# Fitting a minibinder to a DinB-like protein

The surface this binder covers on its target, a DinB-like domain-containing protein, is part helix and part loop. The helices present aromatic rings, leucines, histidines and some charged side chains. Beside them lie a loop carrying prolines and a glutamate, and another carrying a glutamine and a tryptophan.

The target sequence: MQEMETFLRNFSHVPDDKLTWTPAPTAKSALRVAAHTALYYGRFAQMIRDRKLPMPENLTEWLAQRKAEEVAVTSREEVETIFRKGADEVLAALDSLTPEDVASTLESGQGWSMPMTWLMKLPGWHATLHTGQIDFLQTCWGDEEVYVG

The starting minibinder, 80 residues long: GAEEMKKSVEIAVEILNKVLKTETDKDIIAAINIFLAQAPEVLKMLDGGLAETPEFKAKYKENQKAKRKAIMMVMMKDMN

Computed backbone of the complex, before any changes:
């Protein structure tokens, strides 16, 4: 997907010694942003494939597991591998949708819902959002170049 | 039924209190606290057998709305 390639290109320009740097204790580093973005492609693929939004019974365990998965990603190579696998899963999930599925609305089970057409756009929107975060981090150490696709 | 409603509220109270222990986002904290402030009266009315009253139904609806907002904000933060 084009948004993934744009993200990965911008991420490739983060210097190795800046991968784990943060502008504040509560901010994500470039590596953490990249791991998060890559992992979420597979998560969006699962939602599309299953026609279901997440409904965790234990929200705190759900959050802890997601943080642990993100922290376990420690290299550019892992990021790219996870991202490309997730993108393939997104494409396969999209290919599985019928016209009725595309027109459908996914229920959360908690009184809110999302059209399938919105969920189909989330992987691209999400990658684009986080590309902006990578660009911002790069301006913090003086890199103002625009890495377009 | 009333037993399902009580369990839903009790589980949400437990889970959102755990989230609150480590949450630093002021808007998320505020949303959780709105839900938590409403829950005791909802639970008391359920224990009192008031589930079919219009007053309970209104309070339960508002409490469920607050729950959904808090949970959605937490999950959206994880996505971002």
């Amino acid at each position: 997907m084009q948004e993934m390639e744009t993200f990965l290109r911008n991420f490739s320009h983060v210097p190795d010694d800046k991968l784990t740097w943060t502008p504040a204790p509560t901010a994500k580093s470039a590596l953490r942003v990249a791991a998060h973005t890559a992992l979420y492609y597979g998560r969006f693929a699962q939602m599309i494939r299953d026609r279901k939004l997440p409904m965790p019974e234990n929200l705190t365990e759900w959050l802890a597991q997601r943080k642990a998965e993100e922290v376990a990603v420690t290299s550019r190579e892992e990021v790219e591998t996870i991202f490309r696998k997730g993108a393939d899963e997104v494409l396969a999930a999209l290919d599985s949708l019928t016209p009725e599925d595309v027109a459908s609305t996914l229920e959360s089970g908690q009184g809110w819902s999302m059209p399938m057409t919105w969920l189909m756009k989330l992987p691209g929107w999400h990658a684009t959002l986080h590309t902006g975060q990578i660009d911002f981090l790069q301006t913090c150490w003086g890199d103002e170049e625009v890495y377009v696709g | 039924g009333a037993e399902e409603m009580k369990k839903s509220v009790e589980i949400a109270v437990e889970i959102l209190n755990k989230v609150l222990k480590t949450e630093t986002d002021k808007d998320i904290i505020a949303a959780i606290n709105i839900f938590l402030a409403q829950a005791p009266e909802v639970l008391k009315m359920l224990d009192g057998g008031l589930a079919e009253t219009p007053e309970f139904k209104a309070k339960y609806k508002e409490n469920q709305k607050a729950k959904r907002k808090a949970i959605m904000m937490v999950m959206m933060k994880d996505m971002n």

All structures and binding changes here are computed, not measured. Each mutant is built on the best design so far, called the reference, and compared with it. Mutations are always in the binder.

## Helix 3 across the target's surface

With R68→G in place, the binder is predicted to engage the target better than the starting design does. The arginine, on helix 3, lies against the target's Q110, G111 and W112 and hydrogen-bonds to the Q110 backbone. Glycine only grazes this loop, while binder M79 gains contact with target W125. Removing a bulky side chain may let the helix settle more comfortably. This mutant becomes the reference.

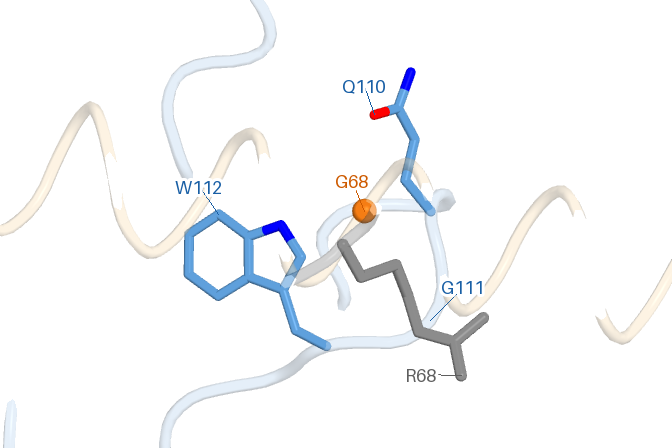
R68→G beside target Q110, G111 and W112, with the old side chain in gray, the new residue in orange and the target's residues in blue. Here and below, any dashes link polar atoms that lie close in one sampled model; the text goes by what most predictions agree on, which may be fewer bonds.

The M75→F variant is expected to bind more weakly than the reference. Further along helix 3, the methionine nestles among target P54, P56, W62 and W112. Phenylalanine trades P56 for target M47, and binder D78 loses contact with W62. A rigid ring probably follows this surface less well than a flexible chain, and M75 stays.

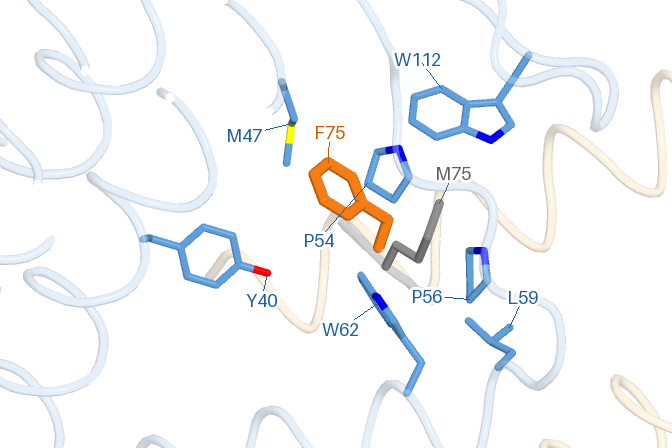
M75→F among target M47, P54, P56, W62 and W112.

For V74→I, predicted affinity declines. Both side chains rest on target L59 and L63, so the contacts do not explain why an extra carbon hurts. The reference keeps its valine.

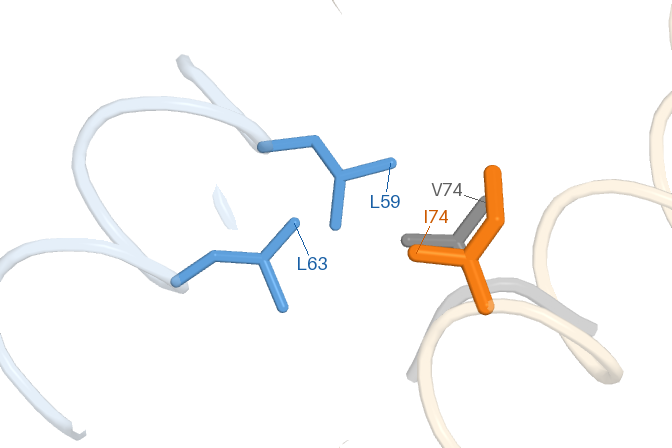
V74→I next to target L59 and L63.

The prediction for K67→R is that binding goes down. The binder's lysine lies against target Q110, which arginine hardly reaches. Both are positively charged, so the broader, flatter tip of arginine may simply fit less well. The mutation is dropped.

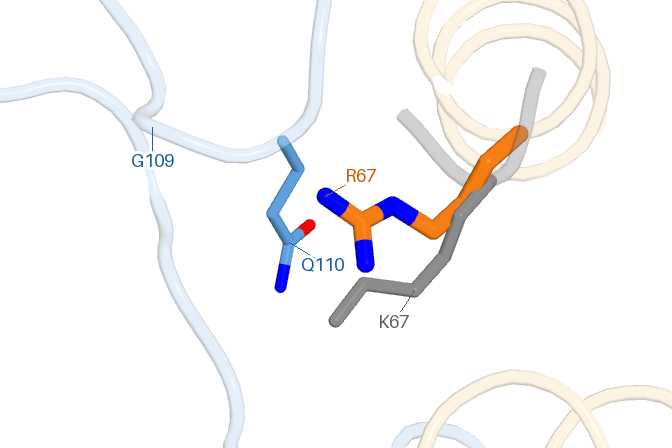
K67→R near target G109 and Q110.

## Helices 1 and 3 around the target's E57 and L59

The sequence containing V19→I and I71→Y is predicted to bind far more tightly. On helix 1, I19 keeps the valine's contact with target L59 and extends to T60. On helix 3, Y71 also stays against L59 and adds a hydrogen bond to the backbone of target E57. Tyrosine offers both a ring for packing and a hydroxyl for bonding, although the gain cannot be assigned to either mutation alone. Both are carried forward.

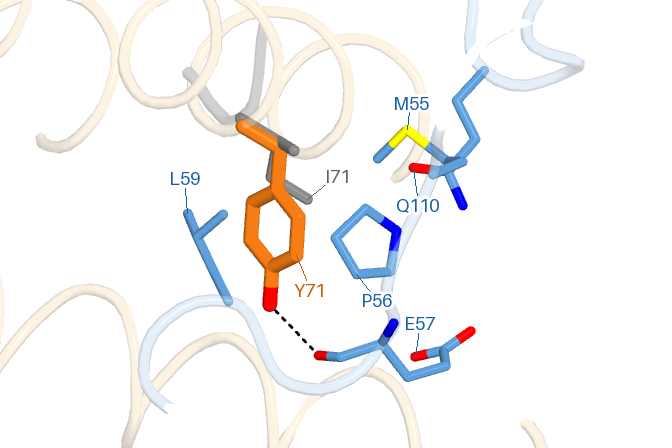
I71→Y with target M55, P56, E57 and L59.

With I15→V, the modelled binder engages the target better than the reference. This helix 1 position keeps its contact with target N58 and exchanges L59 for T60. On the same helix, S8 gains a hydrogen bond to target E57 and K18 meets target T60, while the distant binder M79 parts from target L122. A smaller side chain seems to let helix 1 lie closer to the target. V15 joins the reference.

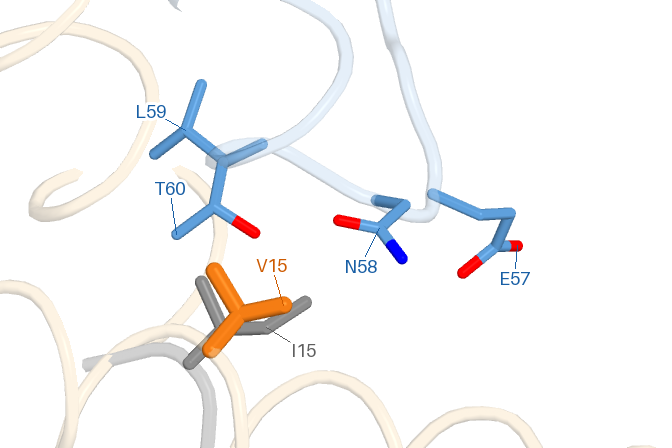
I15→V beside target E57, N58, L59 and T60.

The mutant combining L16→H and Y71→E is expected to show weaker binding. Binder L16 only brushes target L59, and histidine finds no lasting contact. E71 still touches L59 but lacks the tyrosine's hydrogen bond to target E57. The binder also loses S8's hydrogen bond and K67's salt bridge to E57, along with M75's contact with L59. Placing a negative charge near that glutamate is a plausible cause, though H16 may contribute. Neither mutation is kept.

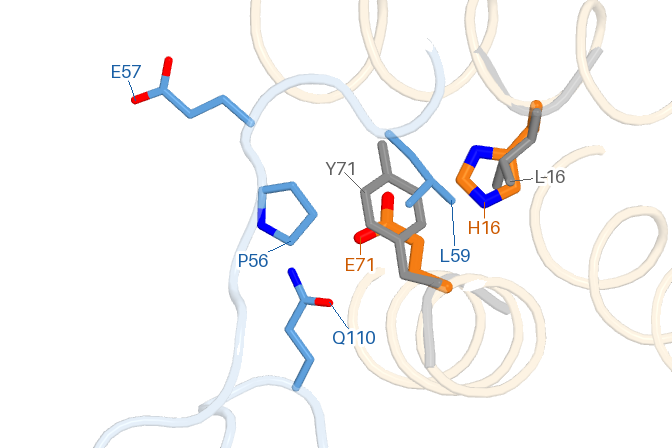
Y71→E and L16→H with target P56, E57, L59 and Q110.

## From the target's Y40 to its loops

For D78→L, computed affinity falls sharply. The aspartate, near the end of helix 3, hydrogen-bonds to target Y40 and sits against W62 and L63. Leucine keeps that packing and adds target R66, but no longer touches Y40. Losing hold of the tyrosine may outweigh the added hydrophobic surface, and the reference is unchanged.

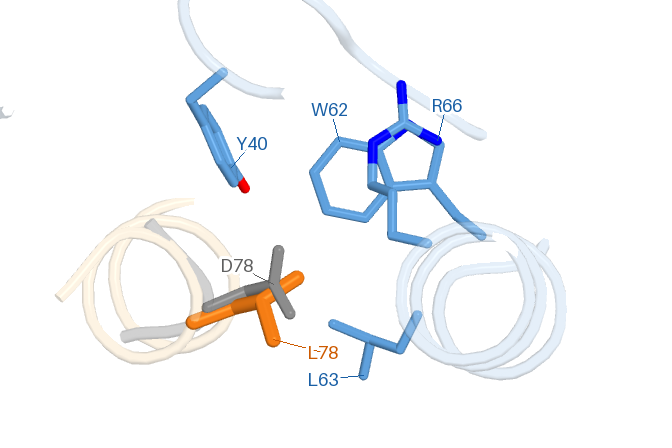
D78→L among target Y40, W62, L63 and R66.

For K67→Q, the computed call is that binding stays about flat. The binder gives up the lysine's salt bridge and S8's hydrogen bond, both to target E57. In their place, glutamine skims target Q110 and binder I11 meets E57. The salt bridge therefore looks dispensable, or at least replaceable. With no clear gain, lysine remains.

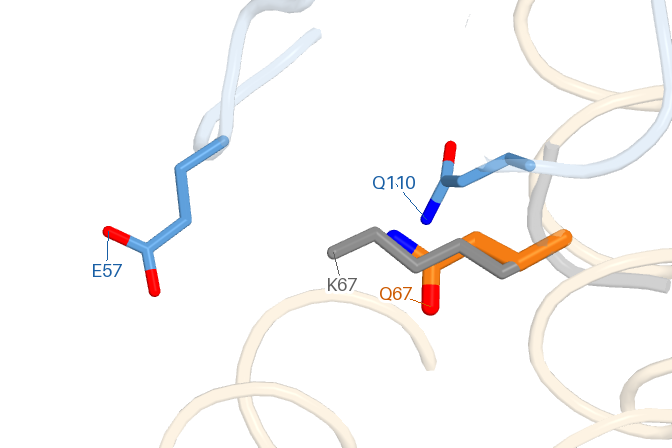
K67→Q with target E57 and Q110.

The sequence carrying V15→A and D78→F is predicted to hold the target more tightly. Alanine makes only light contact with target N58, L59 and T60. Phenylalanine cannot form the aspartate's hydrogen bond, but its ring lies against the target's Y40, L63, R66 and K67, where long basic side chains offer carbon stems for packing.

Elsewhere, binder I11 reaches target N58, Y71 reaches target P56, and the M79 backbone gains a hydrogen bond to target H130. These scattered changes suggest a small adjustment of the whole interface. The mutations enter the reference as a pair.

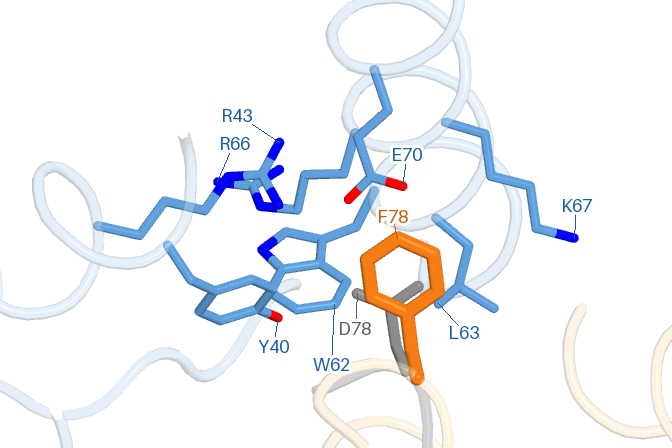
D78→F surrounded by the target's Y40, W62, L63, R66 and K67.

## Helix 3 between the target's prolines and W112

With K69→R and M75→A in place, predicted engagement is worse than for the reference. Binder position 69 is marginal either way, grazing target Q110 as lysine and W112 as arginine. M75, by contrast, spans target P54, P56, L59 and W62, of which alanine retains only W62. Binder Y71 also loses target M55. The space vacated by methionine is the likelier cause, though the pair leaves that unproven. Both are set aside.

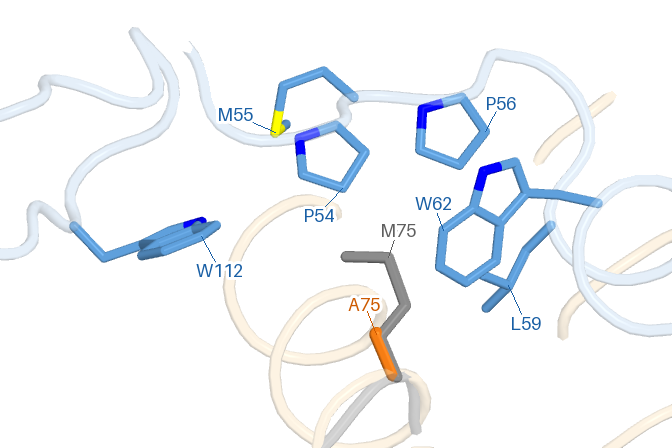
M75→A facing target P54, P56, L59 and W62.

The variant with Y71→F and M72→W is expected to bind far more weakly. In the reference, Y71 lies across target M55, P56 and L59 and bonds to the E57 backbone, while M72 rests on target W112. The mutant cannot be placed reliably on the target, so its contacts are unknown. The missing hydroxyl, the bulk of tryptophan or both could be responsible. The reference stands.

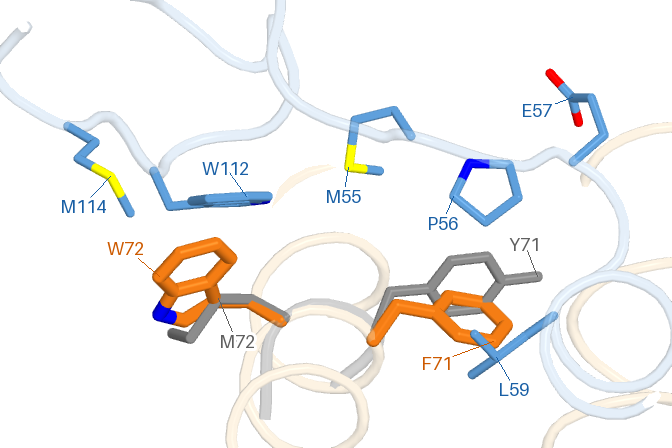
Y71→F and M72→W laid onto the reference's pose, near target P56, E57, L59 and W112.

For G68→L together with M75→V, modelled affinity drops steeply. The reference's G68 backbone hydrogen-bonds to target W112, and M75 sits among target P54, P56, L59 and W62. No trustworthy complex emerges for this mutant. Leucine might crowd the W112 loop, while short, branched valine might leave a gap, and neither is adopted.

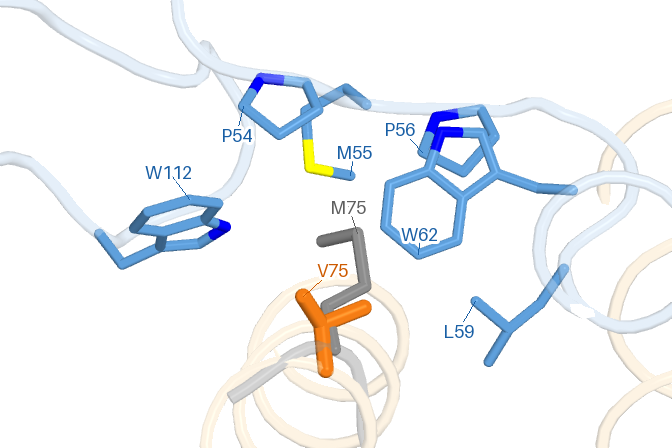
M75→V laid onto the reference's pose, with target P54, P56, L59 and W62.

## The binder's tail and helix 1

The forecast for N80→Q is essentially level binding. The binder's terminal asparagine touches target L129 and uses its backbone to hydrogen-bond to Q133. Glutamine keeps L129, loses that bond and picks up target W125. The exchange appears to be an even one, and N80 is retained.

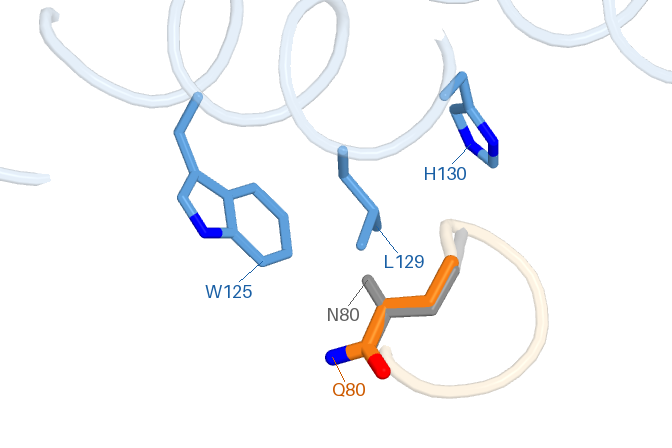
N80→Q beside target W125, L129 and H130.

The sequence containing A15→V is predicted to bind more loosely. Valine presses more fully on target N58, L59 and T60 than alanine does, yet binder Y71 loses its contact with target P56. This reversal isolates position 15: with F78 present, alanine is preferred, and it stays. Extra bulk on helix 1 may compromise the fit of helix 3.

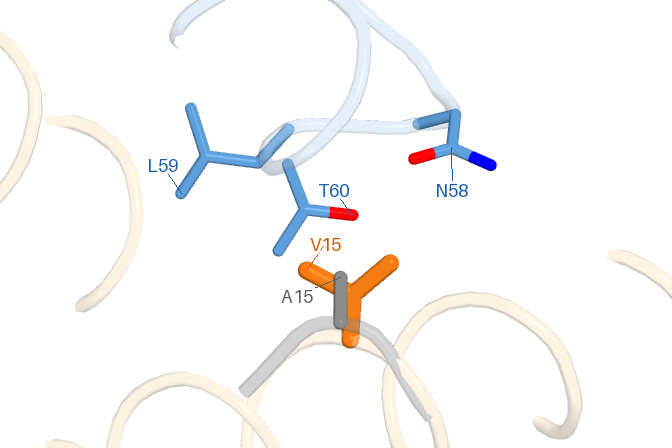
A15→V against target N58, L59 and T60.

## Helix 3 and a connecting loop

With K67→S, the binder is predicted to engage the target far worse. The reference's lysine forms a salt bridge with target E57 and leans on Q110, whereas the serine mutant has no dependable modelled position. Since neutral glutamine is tolerated in an earlier reference, lost length is a better guess than lost charge. Lysine is kept.

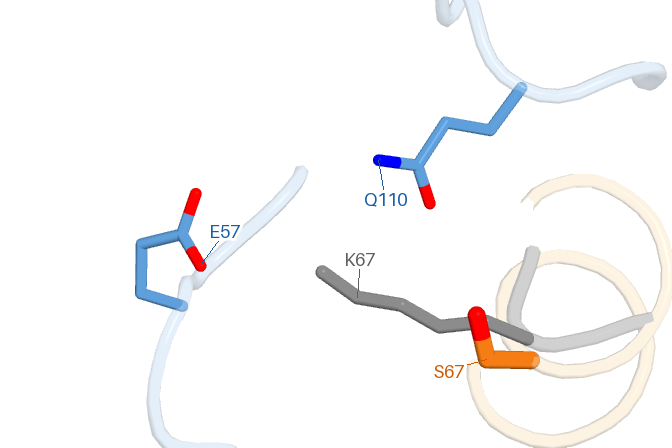
K67→S laid onto the reference's pose, beside target E57 and Q110.

The E52→D variant is expected to bind on par with the reference. Neither acid makes lasting contact with the target from this binder loop, which probably explains the indifference. Binder Y71 loses contact with target M55 at no apparent cost. The mutation is not carried forward.

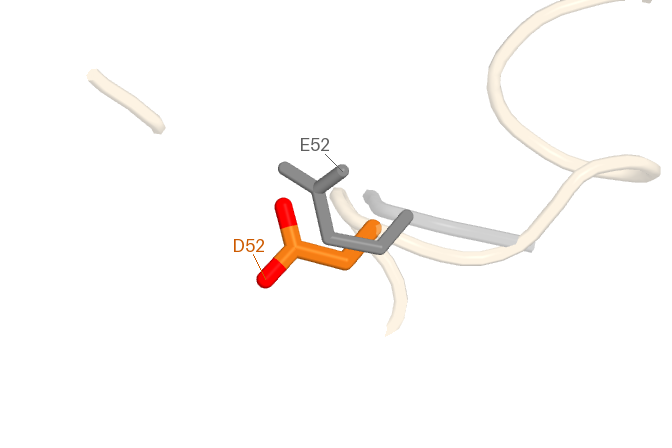
E52→D, with no target residue close enough to be drawn.

For Y71→T, predicted affinity declines. Threonine still touches target P56 and L59, but loses M55 and the hydrogen bond to the E57 backbone. Binder K67's salt bridge and G68's bond to target W112 also disappear, and M75 exchanges target L59 for W112. Although both residues carry a hydroxyl, threonine seems too short to deliver it to the loop. Y71 stays.

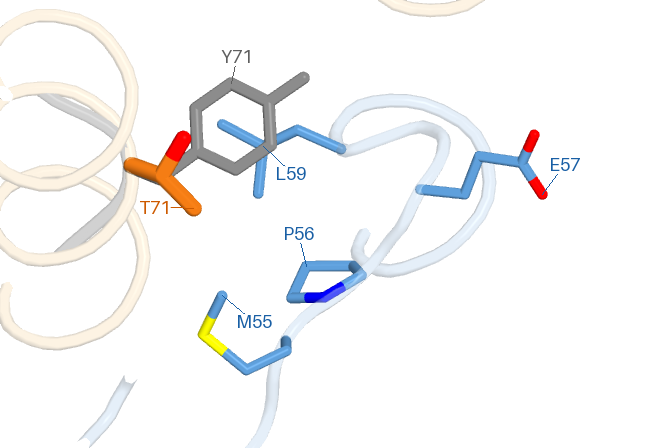
Y71→T with target M55, P56, E57 and L59.

## The whole interface

The best design overall carries I15→A, V19→I, R68→G, I71→Y and D78→F, and is predicted to bind far better than the start, with a confidently modelled interface.

Its sequence: GAEEMKKSVEIAVEALNKILKTETDKDIIAAINIFLAQAPEVLKMLDGGLAETPEFKAKYKENQKAKGKAYMMVMMKFMN

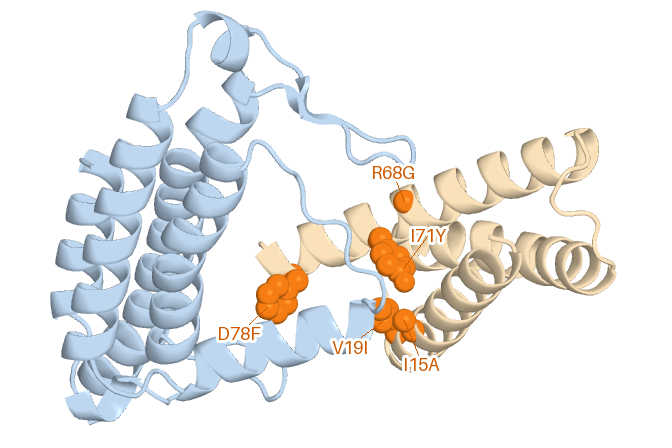
The final complex, with the target in pale blue, the binder in pale orange and the side chains that differ from the start as orange spheres.

Against this target, the predictions favor an interface carried by binder helix 3. They prefer tyrosine at 71, long enough to cover the target's proline loop and bond to the E57 backbone, with flexible methionine at 75 and valine over isoleucine at 74. Position 78 appears to need contact with target Y40, whether through aspartate's hydrogen bond or phenylalanine's ring, though the ring's separate benefit is unestablished. Binder M79, never varied, sits against target Y40 and F44 and bonds through its backbone to the nearby histidines.

Around this core, the predictions favor small residues where the binder approaches the target's loops: glycine at 68 and alanine at 15. Isoleucine is accommodated at 19, and 67 accepts lysine or glutamine. They argue against serine or arginine at 67, threonine at 71, phenylalanine at 75 and leucine at 78, and less directly against shortening 75 or putting an acid at 71. More contact from one side chain is no guarantee of better predicted binding, especially when its neighbors lose theirs.